# Designing a minibinder against a Syntrophobacteraceae ferredoxin-type protein

The target was a 4Fe-4S ferredoxin-type domain-containing protein from Syntrophobacteraceae, possibly just one domain of it. Its binding site combined an exposed strand with neighboring helices and loops bearing both hydrophobic and polar side chains.

Target sequence: MGATMEHTSTEIPLLRGDAGFAQEVTEGPGGDTLPLCYQCGTCTGCCPVGAVDDAFSPALIIQWIRLGLRERVLGSPKIWLCLQCHRCSFSCPQGVRFADINGTLRHMAVREGFVDAATAEKLAAVEKDLAALRCAVLERAMGKDPNTTPSTDELVREALRDLHG

Starting binder, 82 residues: QLRLRRNEELVASYRREYEQAPPEMRKFYRLLIRAYEAALQGTGDWEVEPDPDPNADPDNYYYDPNYPDGRPRPVVIRPRPQ

Folding the sequences together gives this model.
Amino acid sequence: MGATMEHTSTEIPLLRGDAGFAQEVTEGPGGDTLPLCYQCGTCTGCCPVGAVDDAFSPALIIQWIRLGLRERVLGSPKIWLCLQCHRCSFSCPQGVRFADINGTLRHMAVREGFVDAATAEKLAAVEKDLAALRCAVLERAMGKDPNTTPSTDELVREALRDLHG
Amino acid sequence: QLRLRRNEELVASYRREYEQAPPEMRKFYRLLIRAYEAALQGTGDWEVEPDPDPNADPDNYYYDPNYPDGRPRPVVIRPRPQ
């Protein structure tokens, strides 16, 4: 009567570690700082993306790189969420330059076919549009009486109307 | 041969870092050391898979938020078969 979907395994998929992956990342800009990481989590704690996405963690990405998990890292959309703000780099007590390393990861993801070049160009255009919106929203908020400042939604709507004309 | 020598250098480096690390950070270095030692025993790679032992070593786990439940899982690291 009640056919139920057979439960599939919830096991962690087999992951392959590749010693060459960490070496390749080390060869990129700032990559020579990768071995200095001791997983203290300071970079994750200060990350603005981490403040709105609990799953985003520079420390975790570094761990995956050092464990050689090439497909896990390069196939992940998470490396495209990084704002490139370098807060992690300035906060790291060991001097690990995660933002530069993340740029290398994006380059490798395109080169190795995890993300095609057209998609990467579209993501860059989206980031530019979001930066323009952010500037417009913040300028409107700064120009208003604190007791009458509209909600974030209203500020966004106002900014979008002006940017689109 | 070149990958083998690089892996030997990495193991030595991670062992030095392990000795210098605060005790609470040593779990991460043990996992790295096991991975690169496994590479030395095989083809220069390793496999990461769930540890079926109910008493799995808690120092051999990692967190992956991309798995369905996001929970840390005990893992074992083995040399990749040839």

All structures and binding effects described here were computed, not measured.

In the starting model, the binder's first strand paired with the target's through backbone hydrogen bonds, Trp46 to target Gly17 and Val48 to target Leu15. The binder's second helix lay across target Tyr38, Gln63, Arg66 and Leu67. Each trial made swaps in the template, meaning the best design so far.

## The second helix and the strands

Trial 1 combined A35E and Y67R. With these swaps, the target was predicted to be held more weakly, and the template stood. Binder Ala35, in the second helix, had made no steady contact, while loop residue Tyr67 had rested on target Ile12. The variant could not be placed reliably, so its contacts were unknown. New charges near hydrophobic surfaces may have been costly, but either swap could have been responsible.

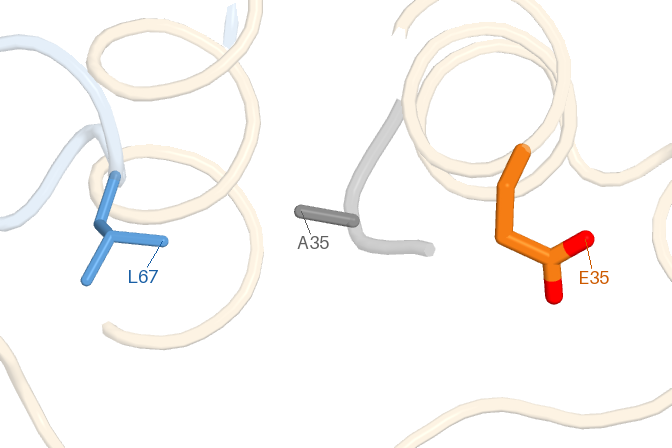
A35E overlaid on the template's pose near target Leu67, with the old side chain gray, the new one orange and the target residue blue. Here and below, any dashes link polar atoms that lie close in one sampled model; the discussion ignores those that don't recur across predictions.

Trial 2 paired D45I with Y62R. According to the structural model, they decreased binding, and neither was kept. Binder Asp45, in the first strand, had only grazed target Gly17 through Ala19, whereas Tyr62, in the second, had lain against target Leu15. No dependable pose emerged. Arginine was plausibly a poorer neighbor for leucine than an aromatic ring.

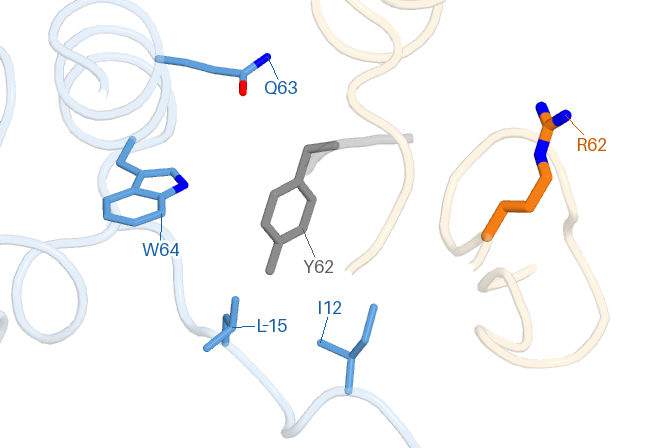
Y62R overlaid on the template's pose, with target Ile12, Leu15, Gln63 and Trp64.

Trial 3 made M25F and W46V. The thing to know about this pair was that it weakened the predicted interaction, so it was dropped. Binder Met25, in the second helix, had touched target Tyr38 and Cys40. Trp46 had covered target Gly17, Ala19 and Leu67 and hydrogen-bonded to the Leu67 backbone. The new arrangement was uncertain, but valine, although well suited to strands, has neither tryptophan's broad ring nor its side-chain hydrogen-bond donor.

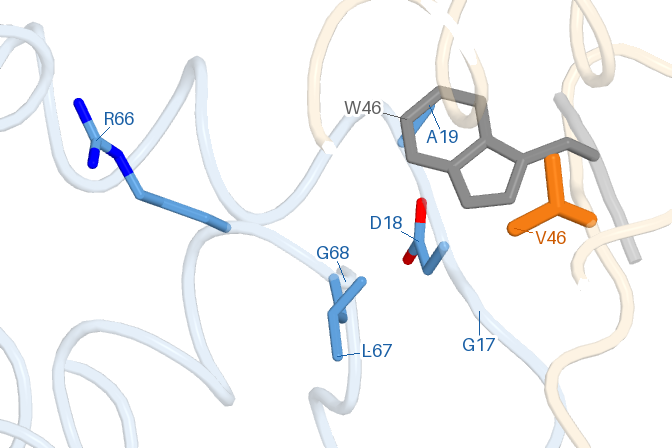
W46V with target Gly17, Asp18, Ala19, Arg66, Leu67 and Gly68.

Trial 4 introduced L31M and D45L. The change seemed to hurt modelled binding and was set aside. Binder Leu31, in the second helix, had sat against target Leu67, and Asp45 had skimmed the target's strand. Without a trustworthy pose, a more flexible side chain at 31 and a lost charge at 45 both remained possible causes.

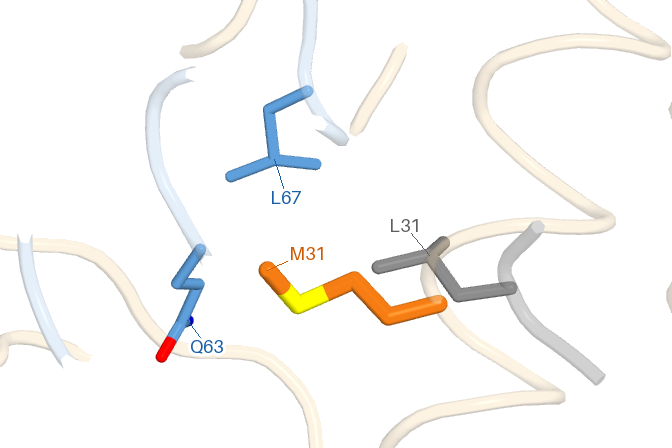
L31M beside target Gln63 and Leu67.

Trial 5 changed neighbors in the second strand, Y62W and Y63R. Here predicted binding suffered, and the starting design remained the template. The binder's tyrosines had contacted target Leu15 and Leu60, respectively, and their replacements could not be located with confidence. Extra bulk at 62 or a charge beside target Leu60 might have disturbed that packing.

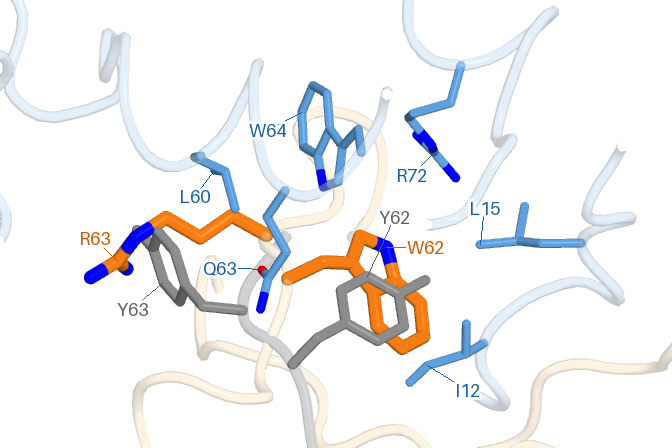
Y62W and Y63R overlaid on the template's pose, with target Ile12, Leu15, Leu60, Gln63, Trp64 and Arg72.

## Around the target's strand and Tyr38

Trial 6 combined P50I and Y67W. With them, the target was predicted to be held far more tightly, and the variant became the template. In the binder's first strand, Ile50 kept proline's contact with target Ile12. Trp67 left Ile12 to lie against target Pro13 and Leu15 and hydrogen-bond to the Pro13 backbone. Elsewhere, binder Tyr14 loosened from target Arg66, and Tyr29 lost its hold on target Cys37 and Tyr38. Isoleucine generally suits a strand better than proline, and tryptophan offers more surface than tyrosine, so either or both may have outweighed those losses.

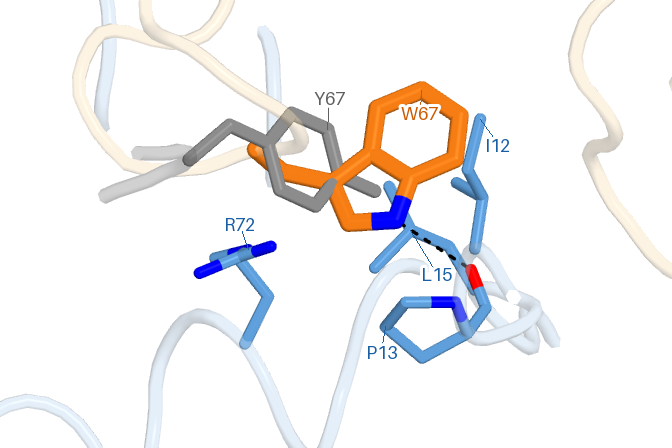
Y67W with target Ile12, Pro13, Leu15 and Arg72.

Trial 7 made L31F and E47H. In the model, they greatly decreased binding and were discarded. Binder Leu31 had met target Leu67, and first-strand Glu47 had formed a salt bridge with target Arg16 in this template. The variant had no clear placement. Phenylalanine may have crowded Leu67, and histidine could not supply the negative charge for the bridge, but these effects were not separated.

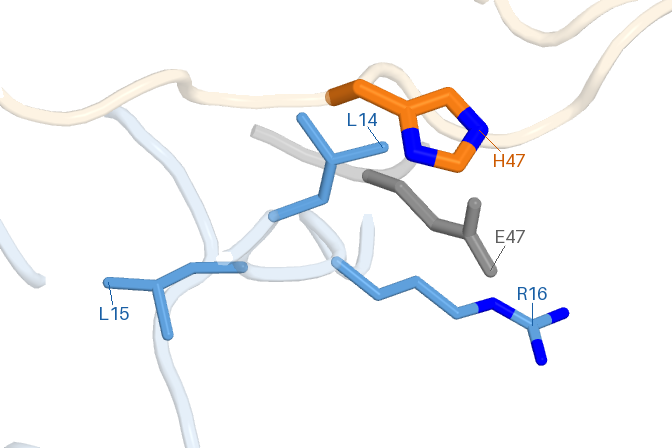
E47H beside target Leu14, Leu15 and Arg16.

Trial 8 brought together M25Q, L31M and D45E. The main finding was a much weaker predicted interaction, so the template stayed. Binder Met25 had leaned on target Tyr38 and Gln39, and Leu31 on target Leu67, while Asp45 had brushed target Gly17 and Asp18. The new contacts were unresolved. Glutamine approaches methionine in length but is polar, which may have suited the Tyr38 ring less well.

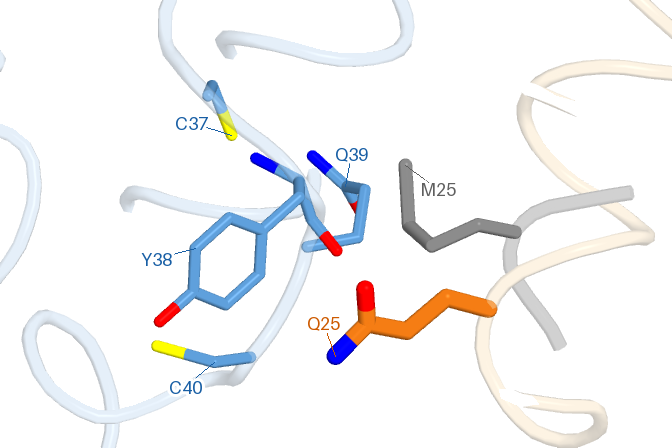
M25Q with target Cys37, Tyr38, Gln39 and Cys40.

Trial 9 paired M25L with E49Y. These swaps appeared to hurt computed binding and were not kept. Binder Leu25 preserved methionine's contacts with target Tyr38 and Gln39. In the first strand, Glu49 had touched target Leu14, whereas Tyr49 reached target Glu11, Ile12 and Pro13. Binder Val48 gained a backbone hydrogen bond with target Leu14, Trp67 traded target Leu15 for Leu14, and Asp64 lost packing against target Trp64 and Arg72. The tyrosine's wider reach may thus have come at the expense of the fit nearby.

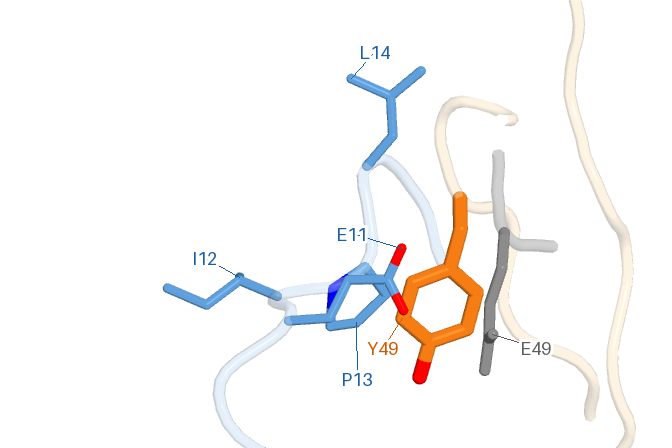
E49Y with target Glu11, Ile12, Pro13 and Leu14.

Trial 10 combined A39T, G44S and R80Y. Predicted binding suffered badly, and none was retained. Binder Ala39, in the second helix, had lightly touched target Ala19, with which loop residue Gly44 shared a backbone hydrogen bond. Arg80, in another loop, had sat near the like-charged target Arg16. No reliable pose was found. Any relief of that repulsion was perhaps outweighed by crowding at 39 or by losing glycine's backbone freedom at 44.

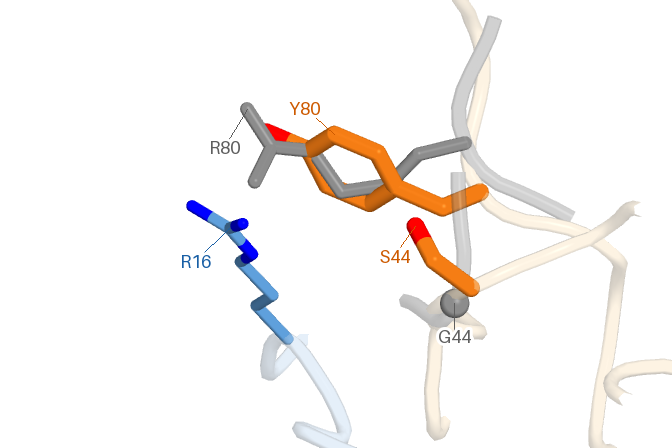
G44S and R80Y with target Arg16.

## The first helix, the strands and the loops

Trial 11 made R6Q and Y14V in the first helix. With these in place, the target was expected to be held far more weakly, so both were dropped. Binder Arg6 and Tyr14 had made only glancing contact with target Gln23 and Arg66, respectively, and the variant's position was uncertain. Such slight contacts did not explain so large a loss.

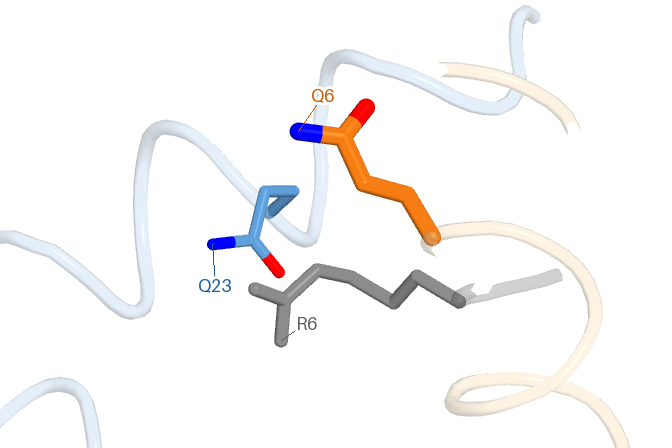
R6Q overlaid on the template's pose beside target Gln23.

Trial 12 introduced V48A, Y62L and P65T. According to the model, they sharply decreased binding, leaving the template unchanged. Binder Val48 had paired with the backbone of target Leu15. Tyr62 had nestled among target Leu15, Trp64, Leu67 and Leu69 and hydrogen-bonded to Trp64, while loop residue Pro65 had skimmed target Ala55, Leu60 and Trp64. No convincing pose resulted. Smaller side chains at 48 and 62 may have underfilled this hydrophobic patch, and leucine lacks tyrosine's hydroxyl.

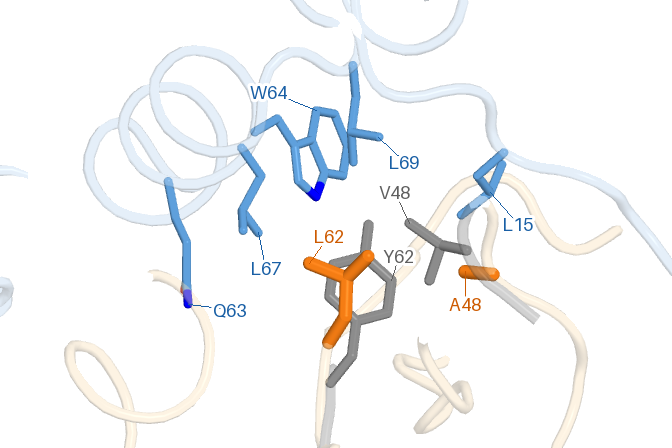
Y62L and V48A with target Leu15, Gln63, Trp64, Leu67 and Leu69.

Trial 13 combined E17Q, Y18R and E47V. The key result was a much stronger predicted interaction, and all three entered the template. In the binder's first helix, Glu17 had lacked a steady contact, but Gln17 lay against target Pro35 and Leu36 and hydrogen-bonded to target Tyr38 through both backbone and side chain. Position 18 had no steady contact before or after. Val47 gave up the salt bridge to target Arg16 and just brushed target Leu14 and Leu15, so that bridge was dispensable in this combination.

The pose also shifted. Binder Leu10 reached target Ala22, and Ser13 and Tyr14 met target Pro35, while Phe28, Leu32 and Tyr62 lost packing against target Gln39, Leu67 and Leu15, respectively. A neutral amide is easier to bury than a carboxylate and may have let the first helix settle onto the target, although no swap was tested alone.

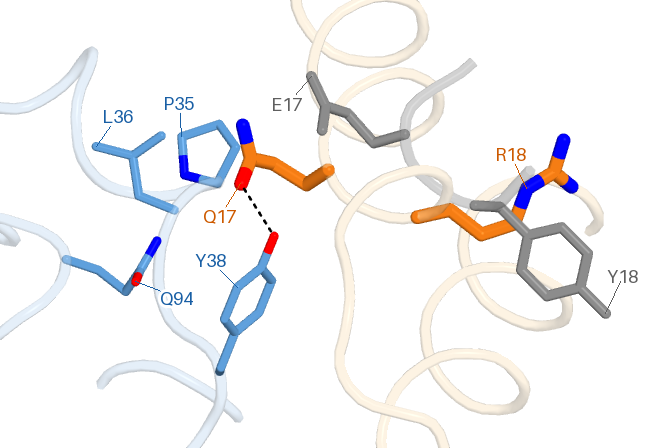
E17Q and Y18R, with the old binder overlaid on the new pose, near target Pro35, Leu36, Tyr38 and Gln94.

Trial 14 paired R3Y with Y62S. The change seemed to hurt predicted binding severely and was rejected. Binder Arg3, in the first helix, had rested against target Gln23 and hydrogen-bonded to it through its own backbone. Tyr62 had by then been hydrogen-bonded to target Gln63. The variant could not be positioned reliably. Serine kept a hydroxyl but probably lacked the reach, and a ring at 3 may also have fitted poorly.

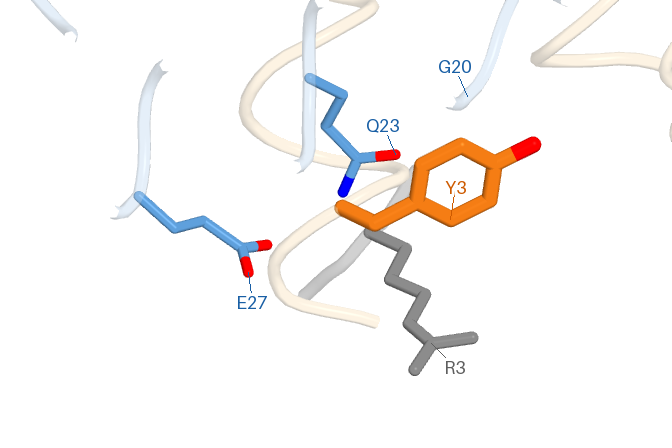
R3Y overlaid on the template's pose, with target Gly20, Gln23 and Glu27.

Trial 15 made the loop swaps N60D and P72D. Predicted binding improved, and both were carried forward. Neither position had a steady target contact before or after, and binder Tyr36 and Pro68 lost packing against target Ala19 and Leu60, respectively. The contacts did not explain the gain, which may have come from altered loop shape or overall charge.

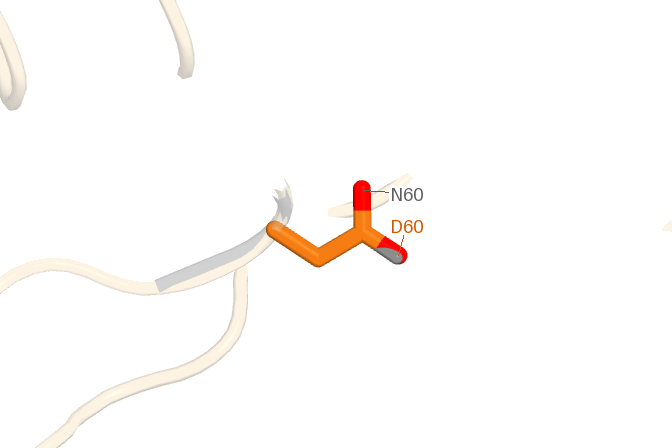
N60D, with no target residue close enough to be drawn.

## The whole interface

The best design came from trial 15 and was predicted to bind far better than the start. It carried E17Q, Y18R, E47V, P50I, N60D, Y67W and P72D.

Final sequence: QLRLRRNEELVASYRRQREQAPPEMRKFYRLLIRAYEAALQGTGDWVVEIDPDPNADPDDYYYDPNWPDGRDRPVVIRPRPQ

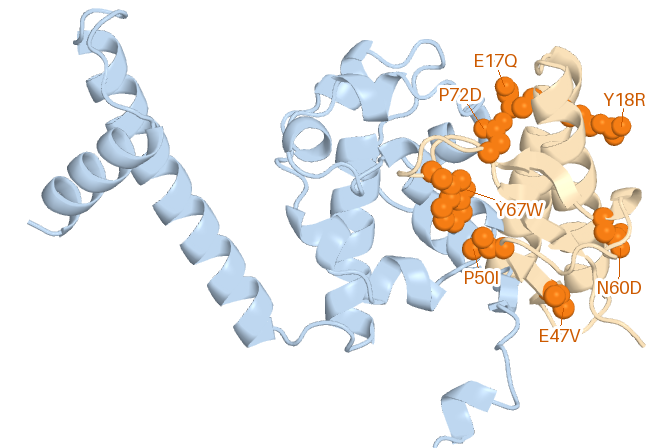
The final complex, with the target pale blue, the binder pale orange and side chains that differ from the start as orange spheres.

The predictions favored a binder that paired with the target's strand and laid both helices against the adjoining surface. Binder Gly44, Trp46 and Val48 made the backbone hydrogen bonds, with a large aromatic at 46 covering target Ala19 and Leu67. Branched hydrophobic residues at 47, 48 and 50 lined target Leu14 and Leu15, and Asp45 formed a salt bridge with target Arg16.

On the helices, they favored a neutral hydrogen-bonding residue at 17, flexible, nonpolar Met25 and aromatic Tyr29 around target Tyr38. Binder Phe28, Leu32 and Tyr36 gathered at target Arg66, and polar Arg3, Arg6 and Asn7 at target Gln23. Farther along, binder Tyr62 and Asp64 hydrogen-bonded to target Gln63, and the large ring of Trp67 ended up against target Leu60 and Trp64.

The predictions argued against shrinking binder Trp46 or Val48 and against replacing Met25, Leu31, Gly44, Asp45 or Tyr62. Tyrosine at 3 or 49 and the R6Q and Y14V pair also fared poorly. Because every swap came with others, these cautions applied most firmly to the combinations tried.